A phenylalanine on one of the target's strands marks this site, with two strand isoleucines for company and charged and polar loop residues around them. The target is a formylmethanofuran dehydrogenase subunit E domain-containing protein from Terrisporobacter, and the binder is a 63-residue miniprotein. The structures are models, so every effect on binding is predicted rather than measured.

Target: MKSLFWEEAVRFHGHECPGLAIGVKACEAIISKMNIKPKKDEIICITENDTCPLDGIKYVFGCDYDKKNLFYKESEELAFNIFNVNNNDSLRIIYKGKNNADSKDEYIKYILNEDIDKLFDFSEVKYSL

Starting binder: NSEEEERRYRRKLKILRKKKKKLKKELKKNPGDKELQEEYFNTKILISIAEMKLEKVKKKRKN

Folding the sequences together gives this model.
Amino acid sequence: MKSLFWEEAVRFHGHECPGLAIGVKACEAIISKMNIKPKKDEIICITENDTCPLDGIKYVFGCDYDKKNLFYKESEELAFNIFNVNNNDSLRIIYKGKNNADSKDEYIKYILNEDIDKLFDFSEVKYSL
Amino acid sequence: NSEEEERRYRRKLKILRKKKKKLKKELKKNPGDKELQEEYFNTKILISIAEMKLEKVKKKRKN
Repeated sequence: MKSLFWEEAVRFHGHECPGLAIGVKACEAIISKMNIKPKKDEIICITENDTCPLDGIKYVFGCDYDKKNLFYKESEELAFNIFNVNNNDSLRIIYKGKNNADSKDEYIKYILNEDIDKLFDFSEVKYSL
Repeated sequence: NSEEEERRYRRKLKILRKKKKKLKKELKKNPGDKELQEEYFNTKILISIAEMKLEKVKKKRKN
């Protein structure tokens, strides 16, 4: 049920919220789809949304604007563009989950327990890097 | 060989940093120009990738 990253991400972020849960699940999906080793692979993220989900990305992959491995280009989507510098692989991940829950806590549980293929769409990145 | 690889990334960075500087000047004159904004954004990312790859090559030579 609980993600390996959830409890530590909560400590990093300062509280529980659905956005953070989305970010943590996005990291799990990215790791699975790209076969990333979070402590070994060097990652660049172009985030399309600069809100709570981004803290999950920051915690898990060590991305930060000050480290020059996090960039922001706003869109209408809750999406992240991930580049693995080590093997030149890339992936765009877009959140498509729906909040049909009766409470914030129930929505968090839905996000953390749901299949990554039901929570996210995956596509090619728009950047030729 | 890793010395040649390092030289290639250093050369690439020189070109990209010069391009970034030029684009920054052009954006000051035309801050709303979306083509310039996109090119500047992409140039910053390319610099970051090249810097990360250069540091990896330098670490291998050190160790």

The binder meets the target with its second helix, which carries every substitution below. Its F41, I45 and S48 lie against that phenylalanine, target F71, while its I49 and M52 cover target I44. Each mutant is made from, and compared with, the current lead, initially the starting design.

## Mutant 1: L46F, I49V, K53F

Binder L46 rests on target L129, I49 spans target I44 and L129, and K53 lies against target V85 while hydrogen-bonding to N88. With all three replaced, the design is expected to be a much weaker binder. It cannot be placed reliably on the target. Losing the lysine's hydrogen bond or disturbing the nonpolar fit could be responsible, but the effects cannot be separated.

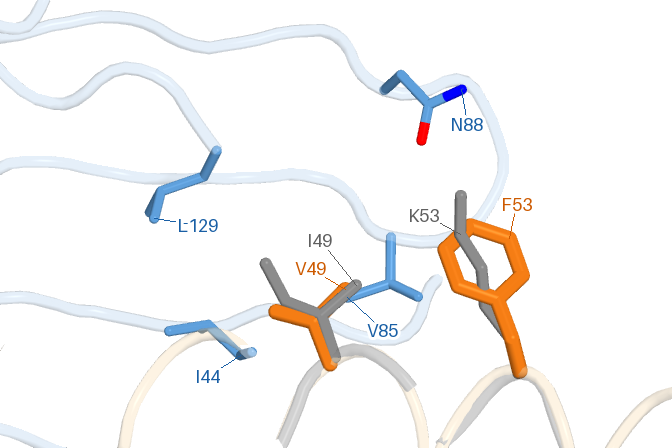
K53F and I49V, laid onto the earlier design's pose near target I44, V85, N88 and L129, with old side chains gray, new ones orange and target residues blue. Here and below, any dashes link polar atoms that lie close in one sampled model; the text follows the consensus of the predictions, so the two can differ.

## Mutant 2: K56Y

Binder K56 only grazes target E42 and N86. Tyrosine here is expected to give a weaker binder. The ring brushes N86 and no longer reaches E42, so it probably gives up a mild charge attraction without finding a surface to settle on.

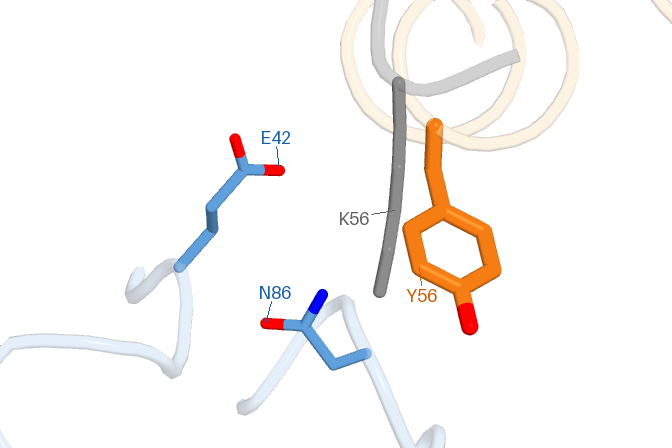
K56Y beside target E42 and N86.

## Mutant 3: M52W

Binder M52 nestles among target E42, I44 and V85. The tryptophan mutant is expected to be a far weaker binder, and its placement becomes uncertain. A broad, rigid indole is probably too much for a space that a flexible methionine can follow.

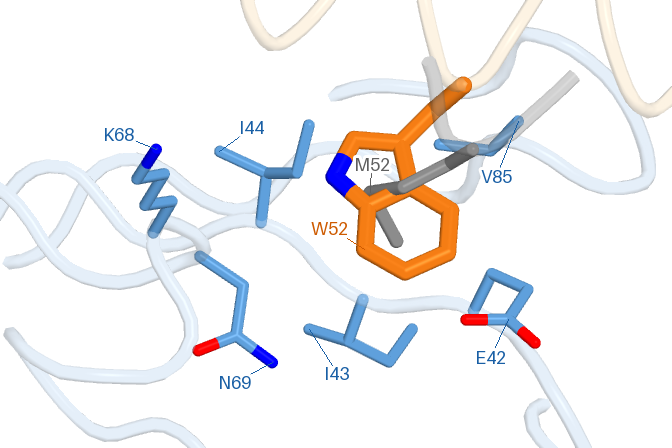
M52W among target E42, I44, K68, N69 and V85.

## Mutant 4: M52N

The same methionine, against target E42, I44 and V85, now becomes asparagine. A much weaker binder is expected, again with no dependable arrangement on the target. A short polar amide presumably covers I44 and V85 poorly, so avoiding bulk is not enough.

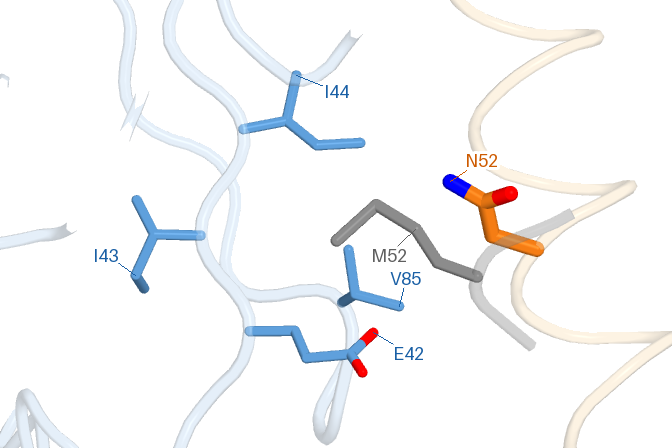
M52N near target E42, I43, I44 and V85.

## Mutant 5: E38A

Binder E38 makes only glancing contact with target K73. Trimming it to alanine leaves expected binding about the same. Alanine has no consistent partner on the target, suggesting that the glutamate contributes little. The lead keeps E38.

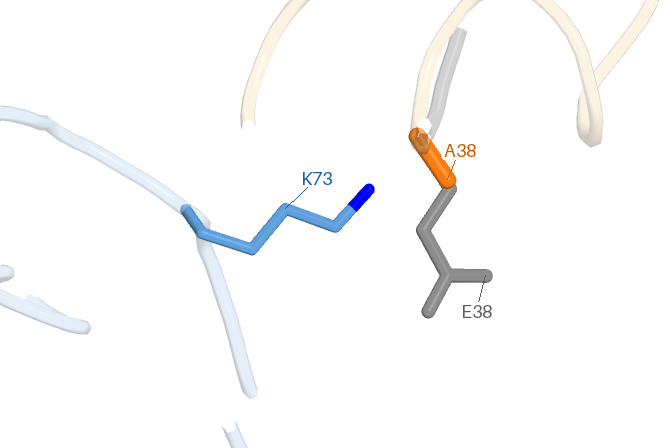
E38A opposite target K73.

## Mutant 6: E38Y, F41D, L46I

Binder E38 skims target K73 and L46 meets target L129, while F41 lies among target I46, F71, Y72, K73 and Y127. This combination is expected to be a far weaker binder and yields no trustworthy complex. Putting a small charged group in place of the well-surrounded ring is the likeliest cause, although this mutant does not isolate it.

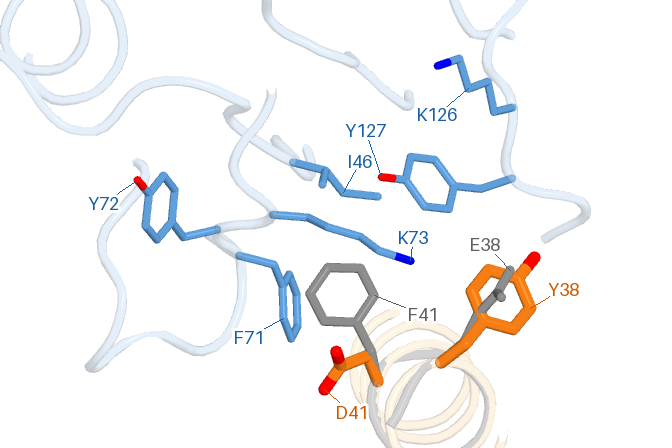
F41D and E38Y, laid onto the earlier design's pose near target I46, F71, Y72, K73 and Y127.

## Mutant 7: K44Y, S48P, I49V

Binder K44 just reaches target F71. Binder S48 lies against that ring and hydrogen-bonds to the backbone of target K68, and I49 covers target I44 and L129. The mutant is expected to be a weaker binder.

Y44 now leans on F71, V49 keeps the isoleucine's partners, and binder K56 gains a salt bridge to target E42. However, P48 touches K68 and F71 without the hydrogen bond, and binder I45 loses target I46. Proline has no hydroxyl and tends to distort helices, making it a plausible culprit.

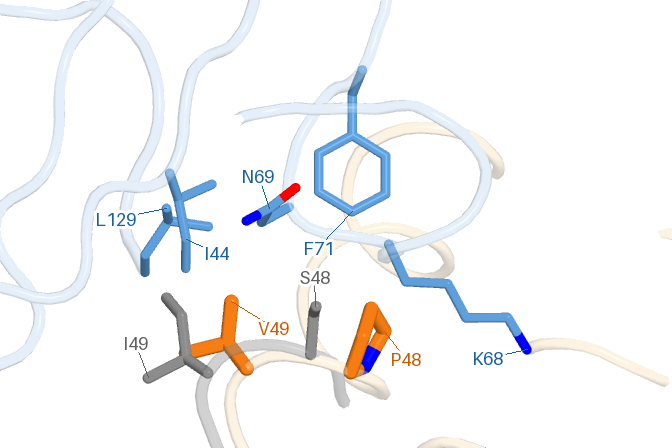
I49V and S48P with target I44, K68, N69, F71 and L129.

## Mutant 8: K56L

Binder K56, loosely in touch with target E42 and N86, becomes leucine. This is expected to be a stronger binder, and it becomes the current lead. L56 settles against N86, and binder K53 gains a hydrogen bond to the backbone of target V85. A compact, helix-favoring side chain seems to seat this end of the helix better than either lysine or tyrosine.

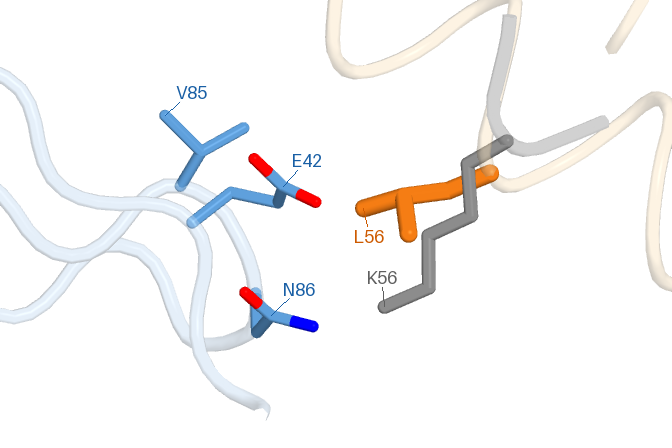
K56L beside target E42, V85 and N86.

## Mutant 9: F41Q, L46V, I49L

In the current lead, binder F41 occupies its niche around target F71, L46 touches target L129, and I49 reaches target I44, F83 and L129. Replacing them is expected to produce a much weaker binder, with no reliable position on the target. Losing the aromatic ring is again suspect, though reshaping position 49 may also matter.

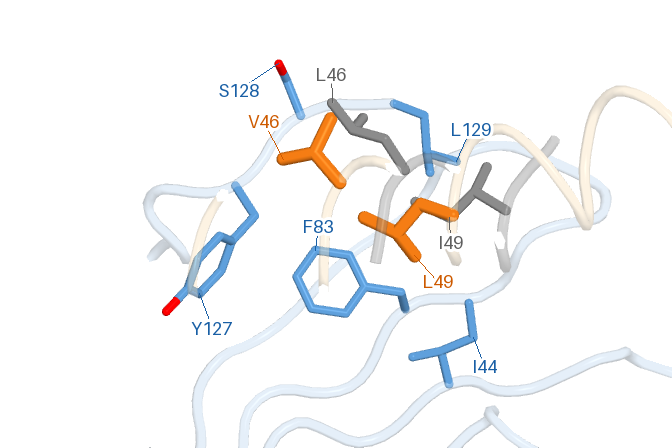
I49L and L46V near target I44, F83, Y127 and L129.

## Mutant 10: F41Y

This substitution adds just a hydroxyl to binder F41, the ring contacting target I46, F71, Y72, K73 and Y127. The result is expected to be a far weaker binder.

Y41 keeps F71 and K73 and hydrogen-bonds to the Y72 backbone, while binder N42 bonds to target K73. But the ring loses I46 and Y127. Accommodating the hydroxyl probably draws it out of its nonpolar seat, a cost the new hydrogen bonds do not repay.

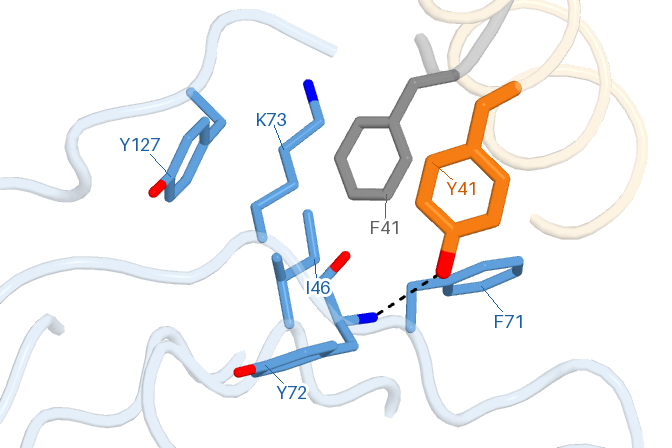
F41Y among target I46, F71, Y72, K73 and Y127.

## Mutant 11: N42M

Binder N42 sits at the limit of contact with target Y127 and L129. With methionine, the design is expected to be a stronger binder and takes over as the current lead, retaining L56. M42 lies against both residues. Its longer, nonpolar chain likely covers aromatic and aliphatic surface that asparagine leaves exposed.

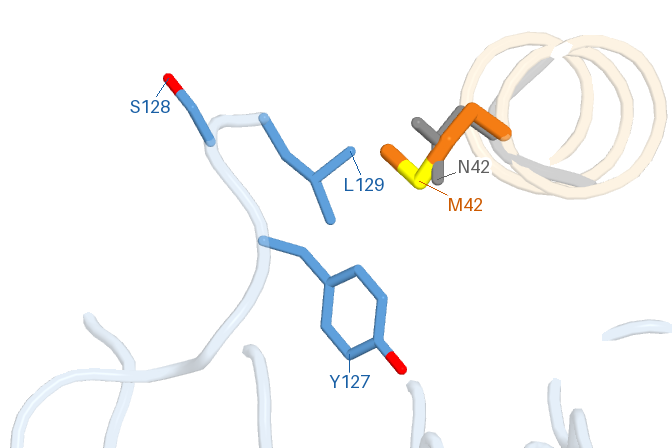
N42M alongside target Y127, S128 and L129.

## Mutant 12: I45V, M52I, E55R

Binder I45 contacts target I46, F71 and L129, M52 contacts target E42, I44 and V85, and E55 has no lasting partner. Together the substitutions are expected to make a stronger binder, and all three are carried forward.

V45 and I52 keep their predecessors' partners, and R55 forms a salt bridge with target E42, though binder F41 slips away from target Y127. Reversing the charge near an acidic residue is an appealing explanation, but a better fit of the two branched side chains could contribute as well.

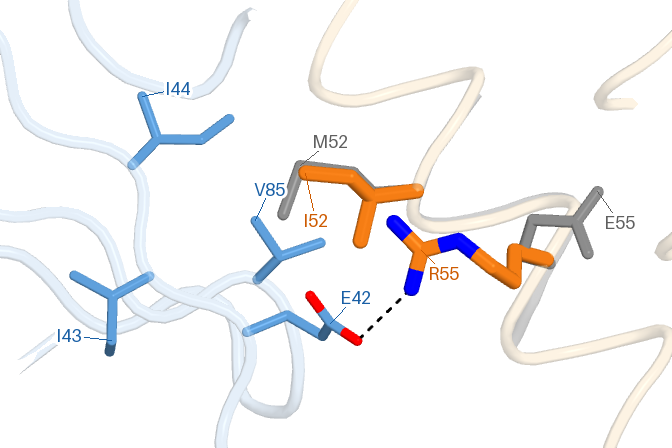
M52I and E55R with target E42, I43, I44 and V85.

## Mutant 13: E38F, I52V, L56D

In the current lead, binder E38 forms a salt bridge with target K73, I52 sits on target E42, I44 and V85, and L56 touches target E42 and N86. This mutant is expected to be a much weaker binder, and no convincing complex emerges. Aspartate may repel E42 and valine may underfill its space, but neither is tested alone.

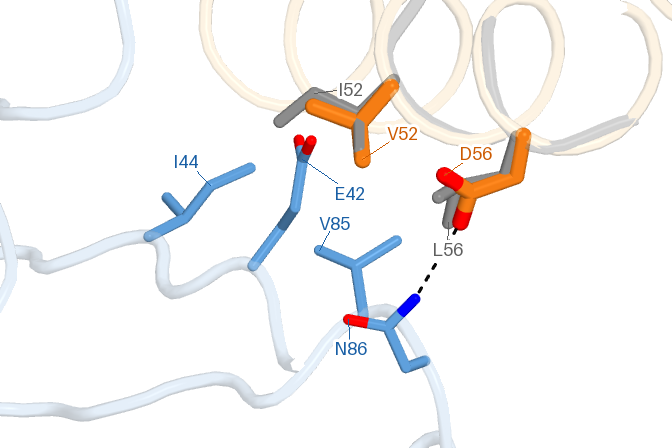
I52V and L56D near target E42, I44, V85 and N86.

## Mutant 14: L46V

Binder L46 has target L129 as its partner. Valine is expected to be about as good a binder, and the lead is unchanged. The shorter side chain scarcely reaches L129, so this contact appears dispensable. That points to the other substitutions in mutant 9 as the likelier source of its loss.

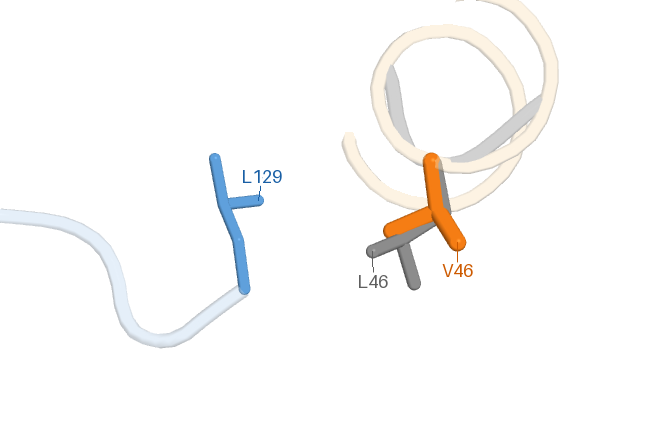
L46V beside target L129.

## Mutant 15: I49E, I52T, K53L

Binder I49 and I52 share target I44 and extend to target L129 and V85, respectively, while K53 hydrogen-bonds to target N88 and the V85 backbone. Expect a far weaker binder from this trio. Its position on the target is unresolved. Polar groups over a hydrophobic strand and the loss of the lysine's hydrogen bonds could each be costly.

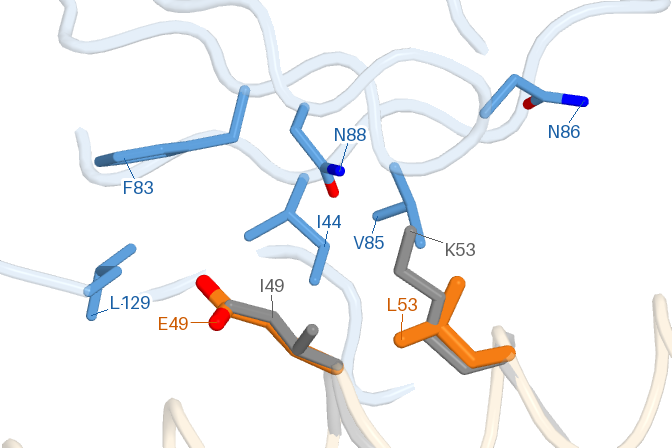
I49E and K53L, laid onto the earlier design's pose near target I44, V85, N88 and L129.

## Mutant 16: F41E

Binder F41 now lies against target I46, F71, Y72 and K73. The glutamate mutant is expected to be a much weaker binder. E41 holds no stable contact, even with K73 available as an opposite charge. Taken with the tyrosine result, this suggests that the niche needs a wholly nonpolar side chain.

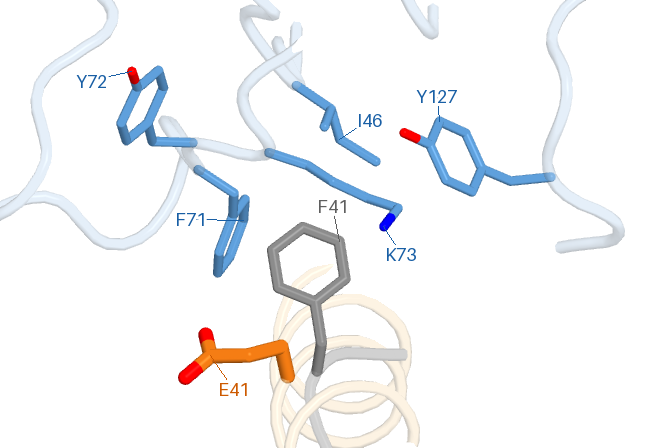
F41E near target I46, F71, Y72, K73 and Y127.

## Mutant 17: E38Y

Tyrosine replaces binder E38, the salt-bridge partner of target K73. Expected binding is essentially unchanged, and the lead keeps glutamate. Y38 rests on target Y127 instead. Since alanine was also neutral earlier, probably neither interaction matters much.

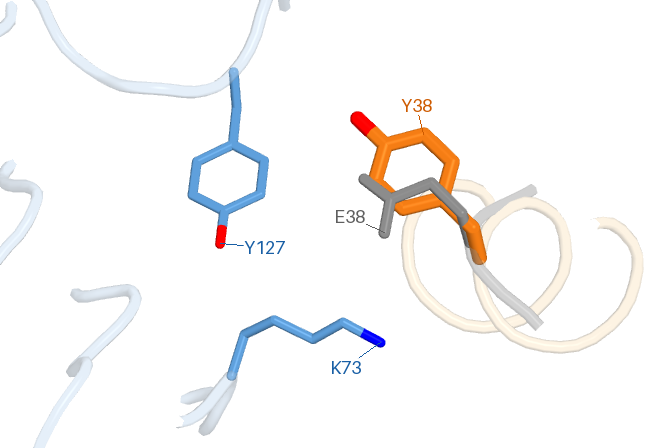
E38Y with target K73 and Y127.

## Mutant 18: L46R

Binder L46, against target L129, becomes arginine. The mutant is expected to be neither a stronger nor a weaker binder, so leucine stays. R46 trades the nonpolar contact for a hydrogen bond to the backbone of target S128. Tolerance of both valine and arginine suggests a permissive edge position.

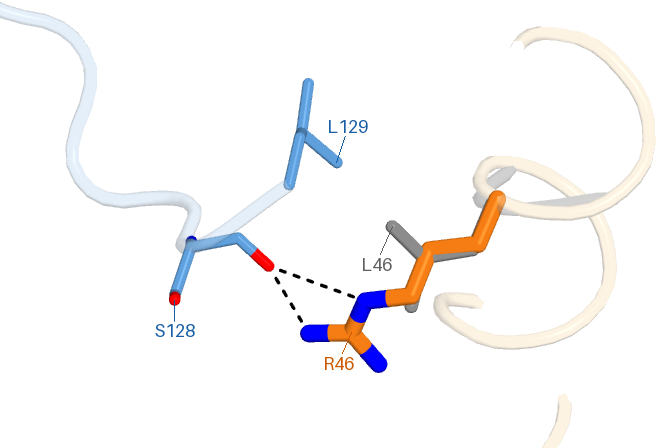
L46R beside target S128 and L129.

## What the target asks of a binder

The best design overall is mutant 12, carrying N42M, I45V, M52I, E55R and K56L. It is expected to be a much stronger binder than the start, and its interface is modeled with confidence.

Final binder: NSEEEERRYRRKLKILRKKKKKLKKELKKNPGDKELQEEYFMTKVLISIAEIKLRLVKKKRKN

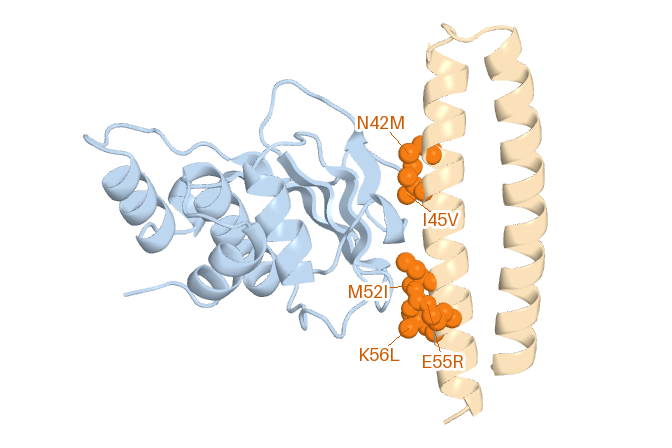
The final complex, with the target pale blue, the binder pale orange and the side chains that differ from the start as orange spheres.

The predictions favor a nonpolar stripe along the binder's second helix. Position 41 wants phenylalanine against target I46 and F71. Medium-sized hydrophobic side chains at 45, 49 and 52 continue the stripe across target L129, I44 and V85. Methionine at 42 extends it over target Y127 and L129, and leucine at 56 toward target N86.

Polar contacts flank the stripe: binder S48 to the target's K68 backbone, K53 to target V85 and N88, and R55 to target E42. They belong to the favored design, though none is tested by a single substitution. Binder positions 38 and 46 leave room for variety.

The predictions argue against a hydroxyl or negative charge at 41, a bulky ring or short polar group at 52, and tyrosine at 56. Less certainly, they disfavor proline at 48 and acidic residues at 49 or 56. On this surface, a new hydrogen bond seems a poor trade for a well-seated hydrophobic side chain at the core.